Designing a minibinder for a DUF1934 protein

The binder covers a surface of beta strands and loops on a DUF1934 domain-containing protein from Bacillota, where hydrophobic side chains lie among acidic ones. It has 78 residues and meets this surface with two helices and the loop between them. All structures and binding outcomes here are computed predictions, with no laboratory measurement behind them.

Target: MKEDVSVRVCGVQRCPGAEEDVSELVCEGVFKHTADGWLLAYEEPSEAGTVKTLLRFADSRVTLTRRGAVRSEMTFAAGECHTIFYELPLGRLTMELHTDSVCASFDGACGTLELCYRLTVRDETVSENRLAVTLAPR

Starting binder: MKKKEKEKEELKELIKKMIYQLYKRLRPPPGDSSSLTKKQKKRALKMLRIMFKNYLEKNKDSEKFYYLGEVMDEIEKE

In silico complex, binder last:
């Protein structure tokens, strides 16, 4: 049912006028097929504490939930726009998440996920982002 | 005079906190939540400048936000 996996996560961000920023993590996680998709859970170690990350795929959309030292929730579905609200010290920030593509290919617990998306504020692009996840059996 | 300097320092600390939170929340995973490099700080400031255009327009009469651009410039030079 649940399978132990090796997880490679690569995050890429480009802001207007700035160099591409790339982050990468190799860790262990748990992968599970569900009736309508799959779940992937893994933990990111950090100096401020652990971040528990859950990726859920269902109905052609991916939900990314992060808890712990970082708290966020994002929904990705190709061609859709989802509003994000962030409570910040100076007030509430409203952004739009535009999903350009959701590409997932898994054979058992092996495979890849790629999310390409843009964040905008009042129709101005704040960043262009790519999240790539590669799984292999442990 | 003293109040003005205190208000600028308070705003600077708030902006630094927002830079940290934006780095942690808006970057695709994986992301570091401890300290920021100079490059990461500059990137977050660019994002804040874009995001705060509306704040500056709505709050231009507020003494709290009067120095927002100046403070972000100062942080970027650090």
């Amino acid at each position: 049912m649940k399978e132990d996996v090796s997880v490679r996560v690569c995050g890429v961000q480009r802001c207007p006028g700035a160099e591409e920023d790339v982050s990468e993590l190799v860790c262990e996680g748990v992968f599970k097929h569900t009736a309508d998709g799959w779940l992937l859970a893994y933990e990111e170690p950090s100096e401020a504490g652990t971040v528990k990350t859950l990726l859920r795929f269902a109905d052609s959309r991916v939900t990314l939930t992060r808890r712990g030292a970082v708290r966020s929730e994002m929904t990705f579905a190709a061609g859709e726009c989802h509003t994000i609200f962030y409570e910040l010290p100076l007030g509430r920030l409203t952004m739009e998440l535009h999903t350009d593509s959701v590409c997932a290919s898994f054979d058992g617990a092996c495979g890849t996920l790629e999310l390409c998306y843009r964040l905008t504020v009042r129709d101005e692009t704040v960043s262009e982002n790519r999240l790539a996840v590669t799984l292999a059996p442990r | 005079m003293k109040k003005k300097e205190k208000e600028k320092e308070e705003l600077k600390e708030l902006i630094k906190k927002m830079i940290y939170q934006l780095y942690k929340r808006l970057r695709p995973p994986p992301g570091d939540s401890s300290s920021l490099t100079k490059k990461q700080k500059k990137r977050a400031l660019k994002m804040l400048r874009i995001m705060f255009k509306n704040y500056l327009e709505k709050n231009k009469d507020s003494e709290k936000f009067y120095y927002l651009g100046e403070v972000m410039d100062e942080i970027e030079k650090e």

Each step changes the running best, which is initially the starting binder.

Problem: Could R25S, L26V, D32L and I50Y weaken the interaction with the target?

Solution: Unlikely; predicted binding stays similar, and the changes are dropped. At the end of the first helix, Ser25 and Val26 still rest against target Tyr86 but lose their predecessors' hydrogen bonds. Leu32 removes a negative charge near target Glu47, and Tyr50 hydrogen-bonds to target Glu124, perhaps compensating.

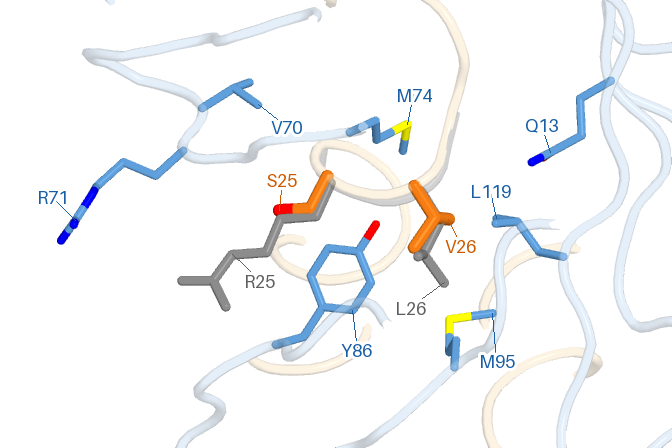
L26V and R25S, with old side chains gray, new ones orange, and target residues including Tyr86, Met95 and Leu119 blue. Dashes in these pictures mark polar contacts in a single prediction; the text counts only contacts that most of the models share.

Problem: Are K17L and K53R likely to be harmful to binding?

Solution: No, they are predicted to be neutral, and neither is kept. In the second helix, Arg53 preserves the positive charge and the salt bridge to target Glu124. In the first, Leu17 only grazes target Pro89, where lysine packed.

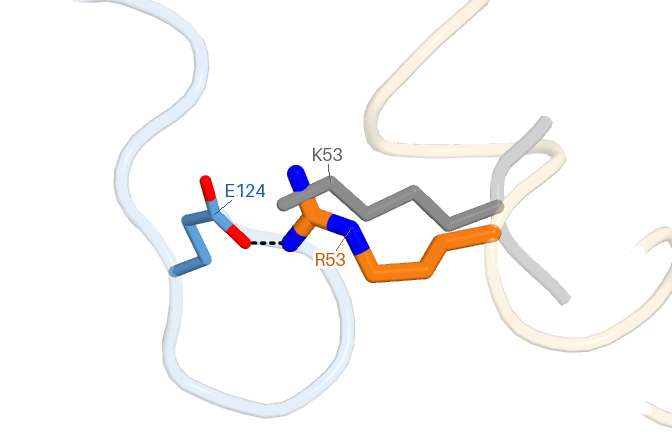
K53R beside target Glu124.

Problem: Would R25V, P29W, P30Y and K39Y be a gain or a loss for binding?

Solution: Neither, by prediction, so the running best stands. In the loop, Trp29 trades proline's backbone hydrogen bond with target Gly11 for a bond to target Ser23, while Tyr30 shifts to target Glu44 and Ser46. Val25 loses hydrogen bonds and Tyr39 a salt bridge, though both pack against the target.

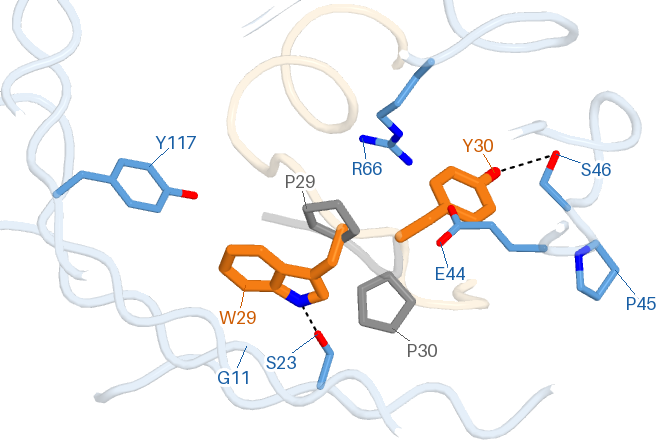
P29W and P30Y with target Gly11, Ser23, Glu44 and Ser46.

Problem: Is the P28L, P29A, S34T and M47Q variant an improvement or a regression over the running best?

Solution: Neither; its modelled binding is on par, and it is set aside. Leu28 reaches the target's hydrophobic Leu64, Phe76, Tyr117 and Leu131, and Gln47 hydrogen-bonds to target Gln13. The nearly lost contacts at binder positions 29 and 34 may offset this.

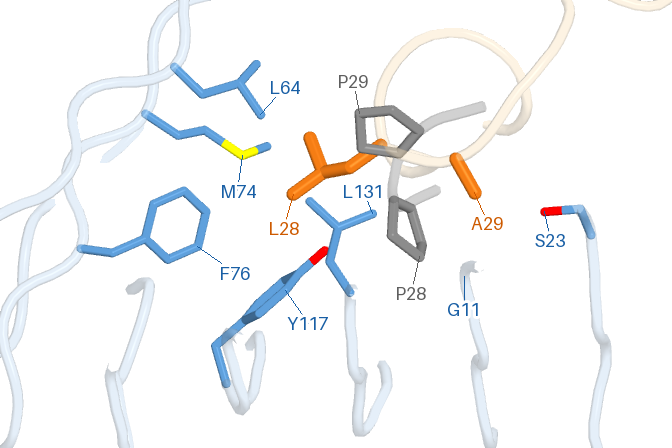
P28L and P29A with target Gly11, Leu64, Phe76 and Tyr117.

Problem: Could L11M, K17H, K39L and R43K weaken the interaction?

Solution: Unlikely; it is expected to stay similar, and nothing is adopted. The second helix gives up salt bridges to target Glu19 and Asp21, while Leu39 and Lys43 settle against target Ala18. Those charge pairs appear replaceable here.

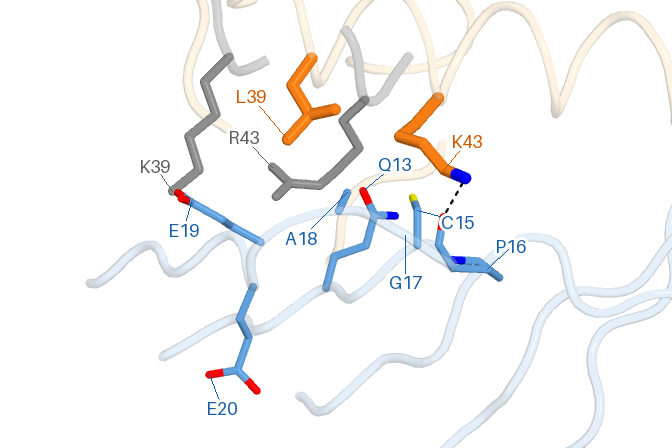
R43K and K39L near target Cys15, Ala18 and Glu19.

Problem: Are R25M, P30F, R43H and K64I likely to harm binding?

Solution: No, the prediction is neutral, and the running best stays. Phe30 keeps only target Ser23 from proline's broad strand contact. His43 exchanges arginine's salt bridge for hydrogen bonds to the backbone of target Pro16 and Val126, possibly balancing the loss.

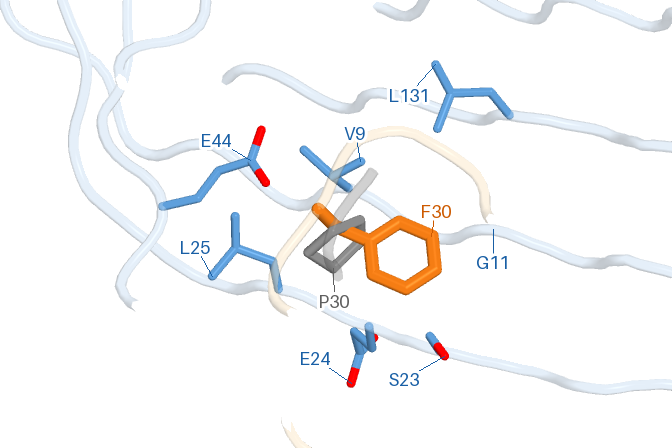
P30F with target Val9, Ser23, Glu24 and Leu25.

Problem: Would R27N, N54W, Y55R and F65L be a gain or a loss for binding?

Solution: Neither is predicted, so they are left behind. Asn27 replaces the loop's salt bridge to target Asp21 with hydrogen bonds to target Gln13 and Arg66. Trp54 still lies against target Arg122, while Arg55 and Leu65 find no lasting partner.

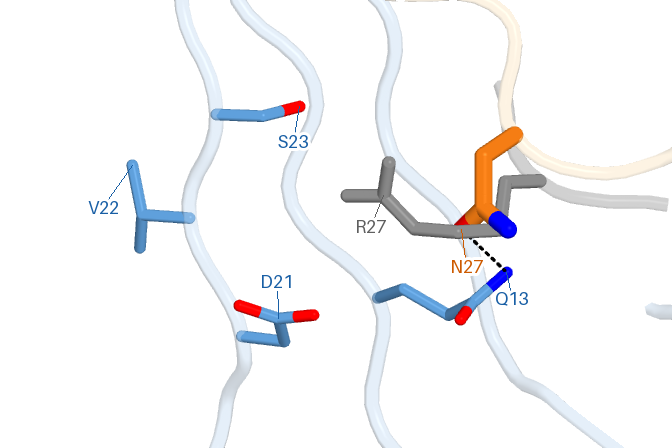
R27N near target Gln13, Asp21 and Ser23.

Problem: Is the K17L, M18A, S33I and Y55E variant an improvement or a regression?

Solution: A predicted regression, and it is discarded. The binder cannot be placed reliably, so its new contacts are unknown. Alanine probably cannot cover target Leu88, Pro89 and Leu90 as the first helix's Met18 does, and Glu55 brings a charge near that hydrophobic patch, but neither effect is isolated.

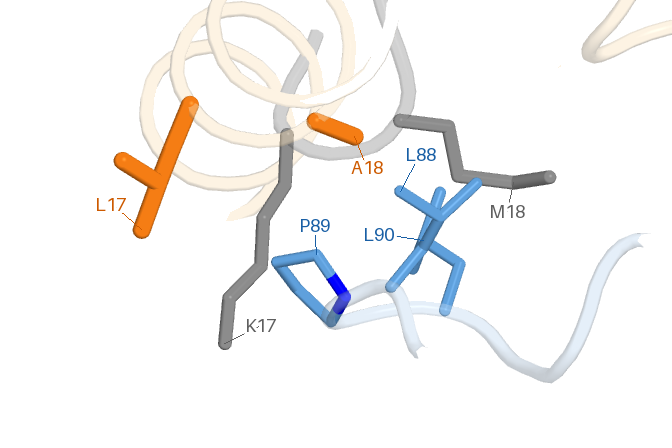
M18A and K17L with target Leu88, Pro89 and Leu90.

Problem: Could M51F weaken the interaction with the target?

Solution: Unlikely; computed binding is similar, and methionine stays. From the second helix, Phe51 meets target Leu93 but loses target Met95. The site seems to accept a rigid ring without rewarding it.

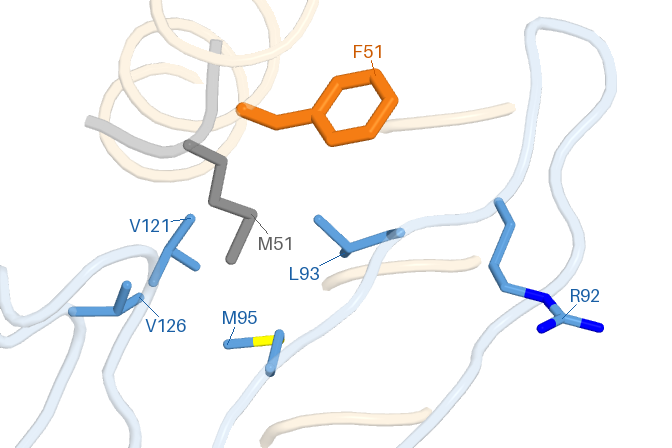
M51F beside target Leu93, Met95 and Val126.

Problem: Is K24M likely to be harmful to binding?

Solution: No, it is predicted to be beneficial, and it enters the running best. Late in the first helix, lysine hydrogen-bonded to the backbone of target Ala69 and leaned on target Val70; methionine only brushes target Arg66 and Val70. These contacts do not explain the gain. Removing a positive charge near Arg66 may help, as may new packing of binder Phe52 against target Leu88.

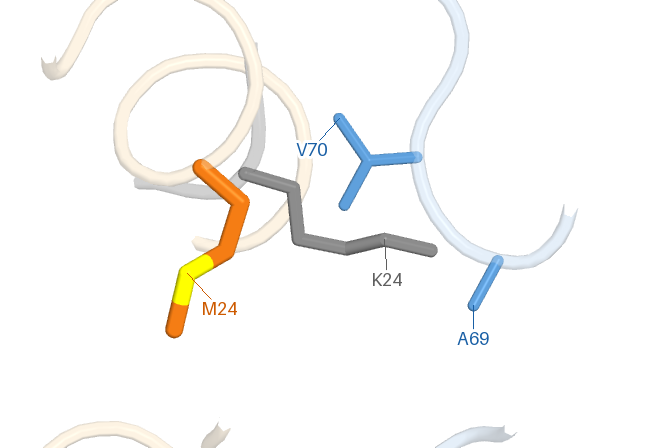
K24M near target Ala69 and Val70.

Problem: Would K46Q and I50V be a gain or a loss for binding?

Solution: A predicted loss, so the pair is rejected. In the second helix, Gln46 lacks lysine's hydrogen bond to the backbone of target Pro16, and the smaller Val50 scarcely reaches target Glu124, where isoleucine packed. Either could be responsible.

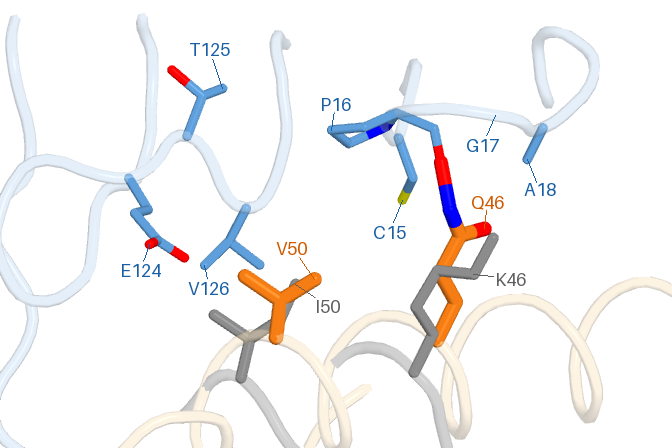
I50V and K46Q with target Cys15, Pro16, Glu124 and Val126.

Problem: Is the D32S, S34L, K42R and Y55F variant an improvement or a regression?

Solution: A predicted improvement, and all four changes carry forward. Ser32 hydrogen-bonds to target Ser46 and removes a negative charge near target Glu47, plausibly easing repulsion. Leu34 gives up serine's hydrogen bond but lies across target Glu47 and Ala48. Phe55 keeps tyrosine's contact with target Leu90, and Arg42 has no stable partner, so the loop is the likelier source.

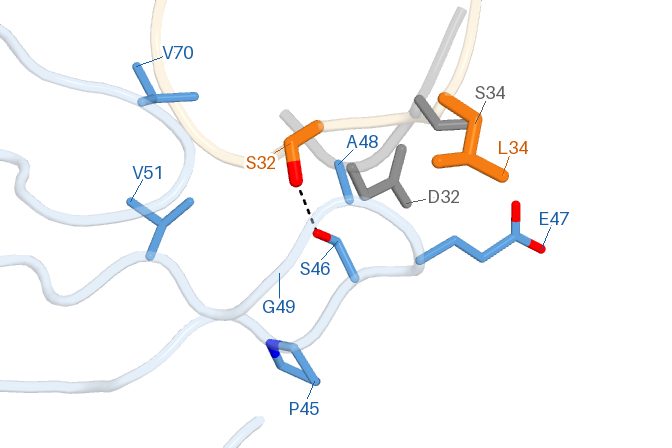
D32S and S34L beside target Ser46, Glu47 and Ala48.

Problem: Could P29I and K46Q weaken the interaction?

Solution: Unlikely; they are predicted to strengthen it, and both are kept. Ile29 loses proline's backbone hydrogen bond but spreads its branched side chain over target Val9, Cys10, Gly11, Ser23 and Glu24. Gln46 now meets target Cys15 and bonds to the backbone of target Pro16. Since K46Q was also in a losing pair, either Ile29 drives the gain or glutamine's value depends on its neighbours.

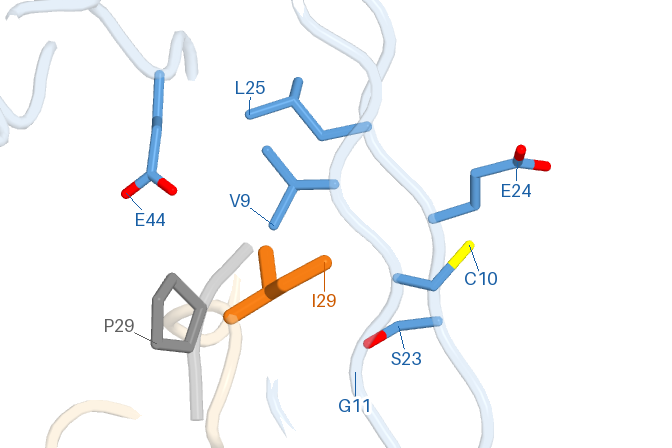
P29I with target Val9, Cys10, Gly11, Ser23 and Glu24.

Problem: Is L34F likely to be harmful to binding?

Solution: Yes, the predicted harm is large, and leucine stays. Phe34 still touches target Glu47 but loses target Ala48, and the backbone hydrogen bonds from binder positions 32 and 34 to Glu47 disappear. The ring may be too bulky for the two loops to fit together.

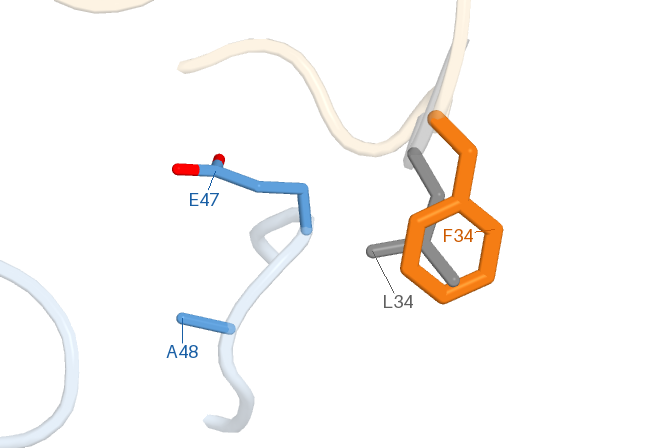
L34F next to target Glu47 and Ala48.

Problem: Would L26M and K53A be a gain or a loss for binding?

Solution: A large predicted loss, and neither is kept. Met26 retains target Met95 and Leu119 but loses leucine's packing against target Tyr86. Ala53 cannot form the salt bridge to target Glu124, and the binder loop's backbone bonds to target Glu47 also vanish. The two changes' shares cannot be separated.

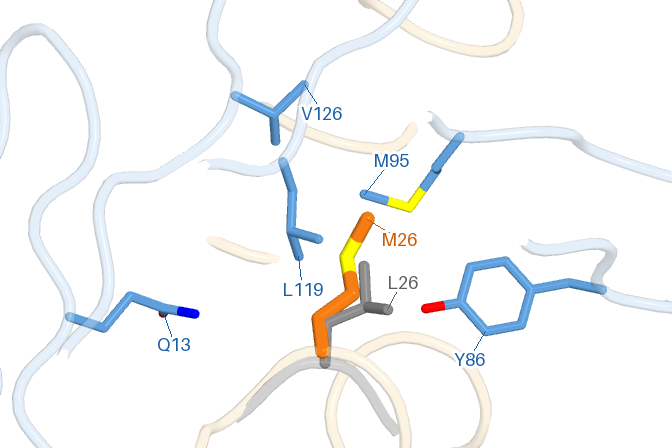
L26M among target Gln13, Tyr86, Met95 and Leu119.

Problem: Is the S32R, R43K, F52L and F55Q variant an improvement or a regression?

Solution: A severe regression in modelled binding, so it is discarded. Leu52 loses phenylalanine's hold on target Leu88, Leu90 and Leu93, and polar Gln55 only skims Leu90. Uncovering these leucines is a plausible cause, though Arg32 and Lys43 also lose hydrogen bonds to the backbone of target Glu47 and Glu19, respectively.

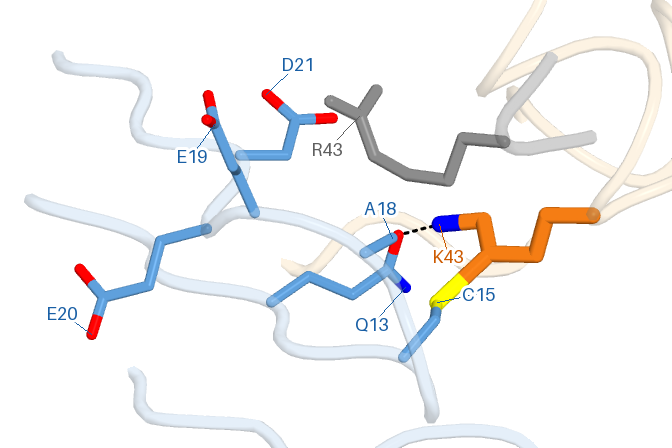
R43K near target Cys15, Glu19 and Asp21.

Problem: Could L22I and R25E weaken the interaction with the target?

Solution: Unlikely; they are expected to strengthen it, and both join the running best. In the first helix, Ile22 sits against target Leu88, which leucine hardly reached, and Glu25 hydrogen-bonds to target Tyr86 while packing against it. Binder Gln21 takes over arginine's bond to the backbone of target Glu87. Closer hydrophobic fit and the new bonds may both contribute.

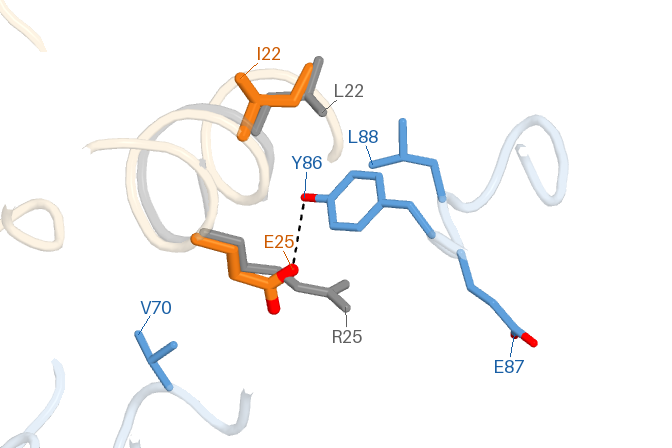
R25E and L22I with target Tyr86, Glu87 and Leu88.

The overall best carries L22I, K24M, R25E, P29I, D32S, S34L, K42R, K46Q and Y55F. It is predicted to bind far better than the start, with a confidently modelled interface.

Final binder: MKKKEKEKEELKELIKKMIYQIYMELRPIPGSSLSLTKKQKRRALQMLRIMFKNFLEKNKDSEKFYYLGEVMDEIEKE

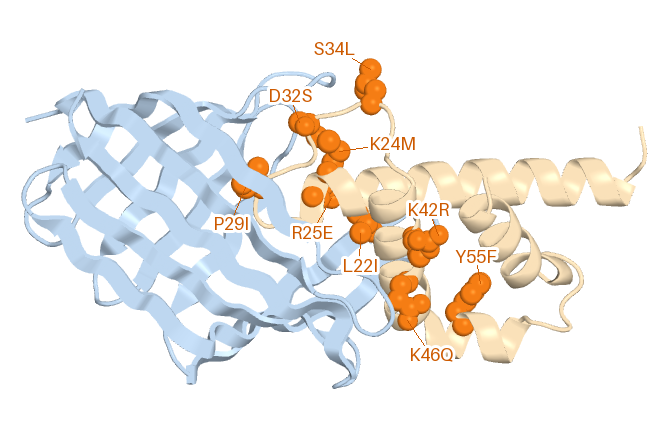
The final complex, with the target pale blue, the binder pale orange, and side chains that differ from the start as orange spheres.

The predictions favor hydrophobic cover for target Leu88, Pro89, Leu90 and Leu93, supplied by binder Met18, Ile22, Met51, Phe52 and Phe55. Beside target Tyr86 they favor binder Leu26 and a hydrogen-bonding Glu25. Methionine over lysine at binder position 24 is the only gain traced to a single change.

In the binder's loop, they favor branched, hydrophobic Ile29 on the target strands, with small, uncharged Ser32 and aliphatic Leu34 making backbone bonds to target Glu47. The second helix offers Lys39, Arg43 and Lys53 to target Glu19, Asp21 and Glu124, though the first two salt bridges appear replaceable in the starting design.

The clearest thing to avoid is phenylalanine at binder position 34. Combined changes also caution against shrinking binder Met18, Ile50 or Phe52, placing glutamate or glutamine at position 55, and pairing methionine at position 26 with loss of the positive charge at position 53.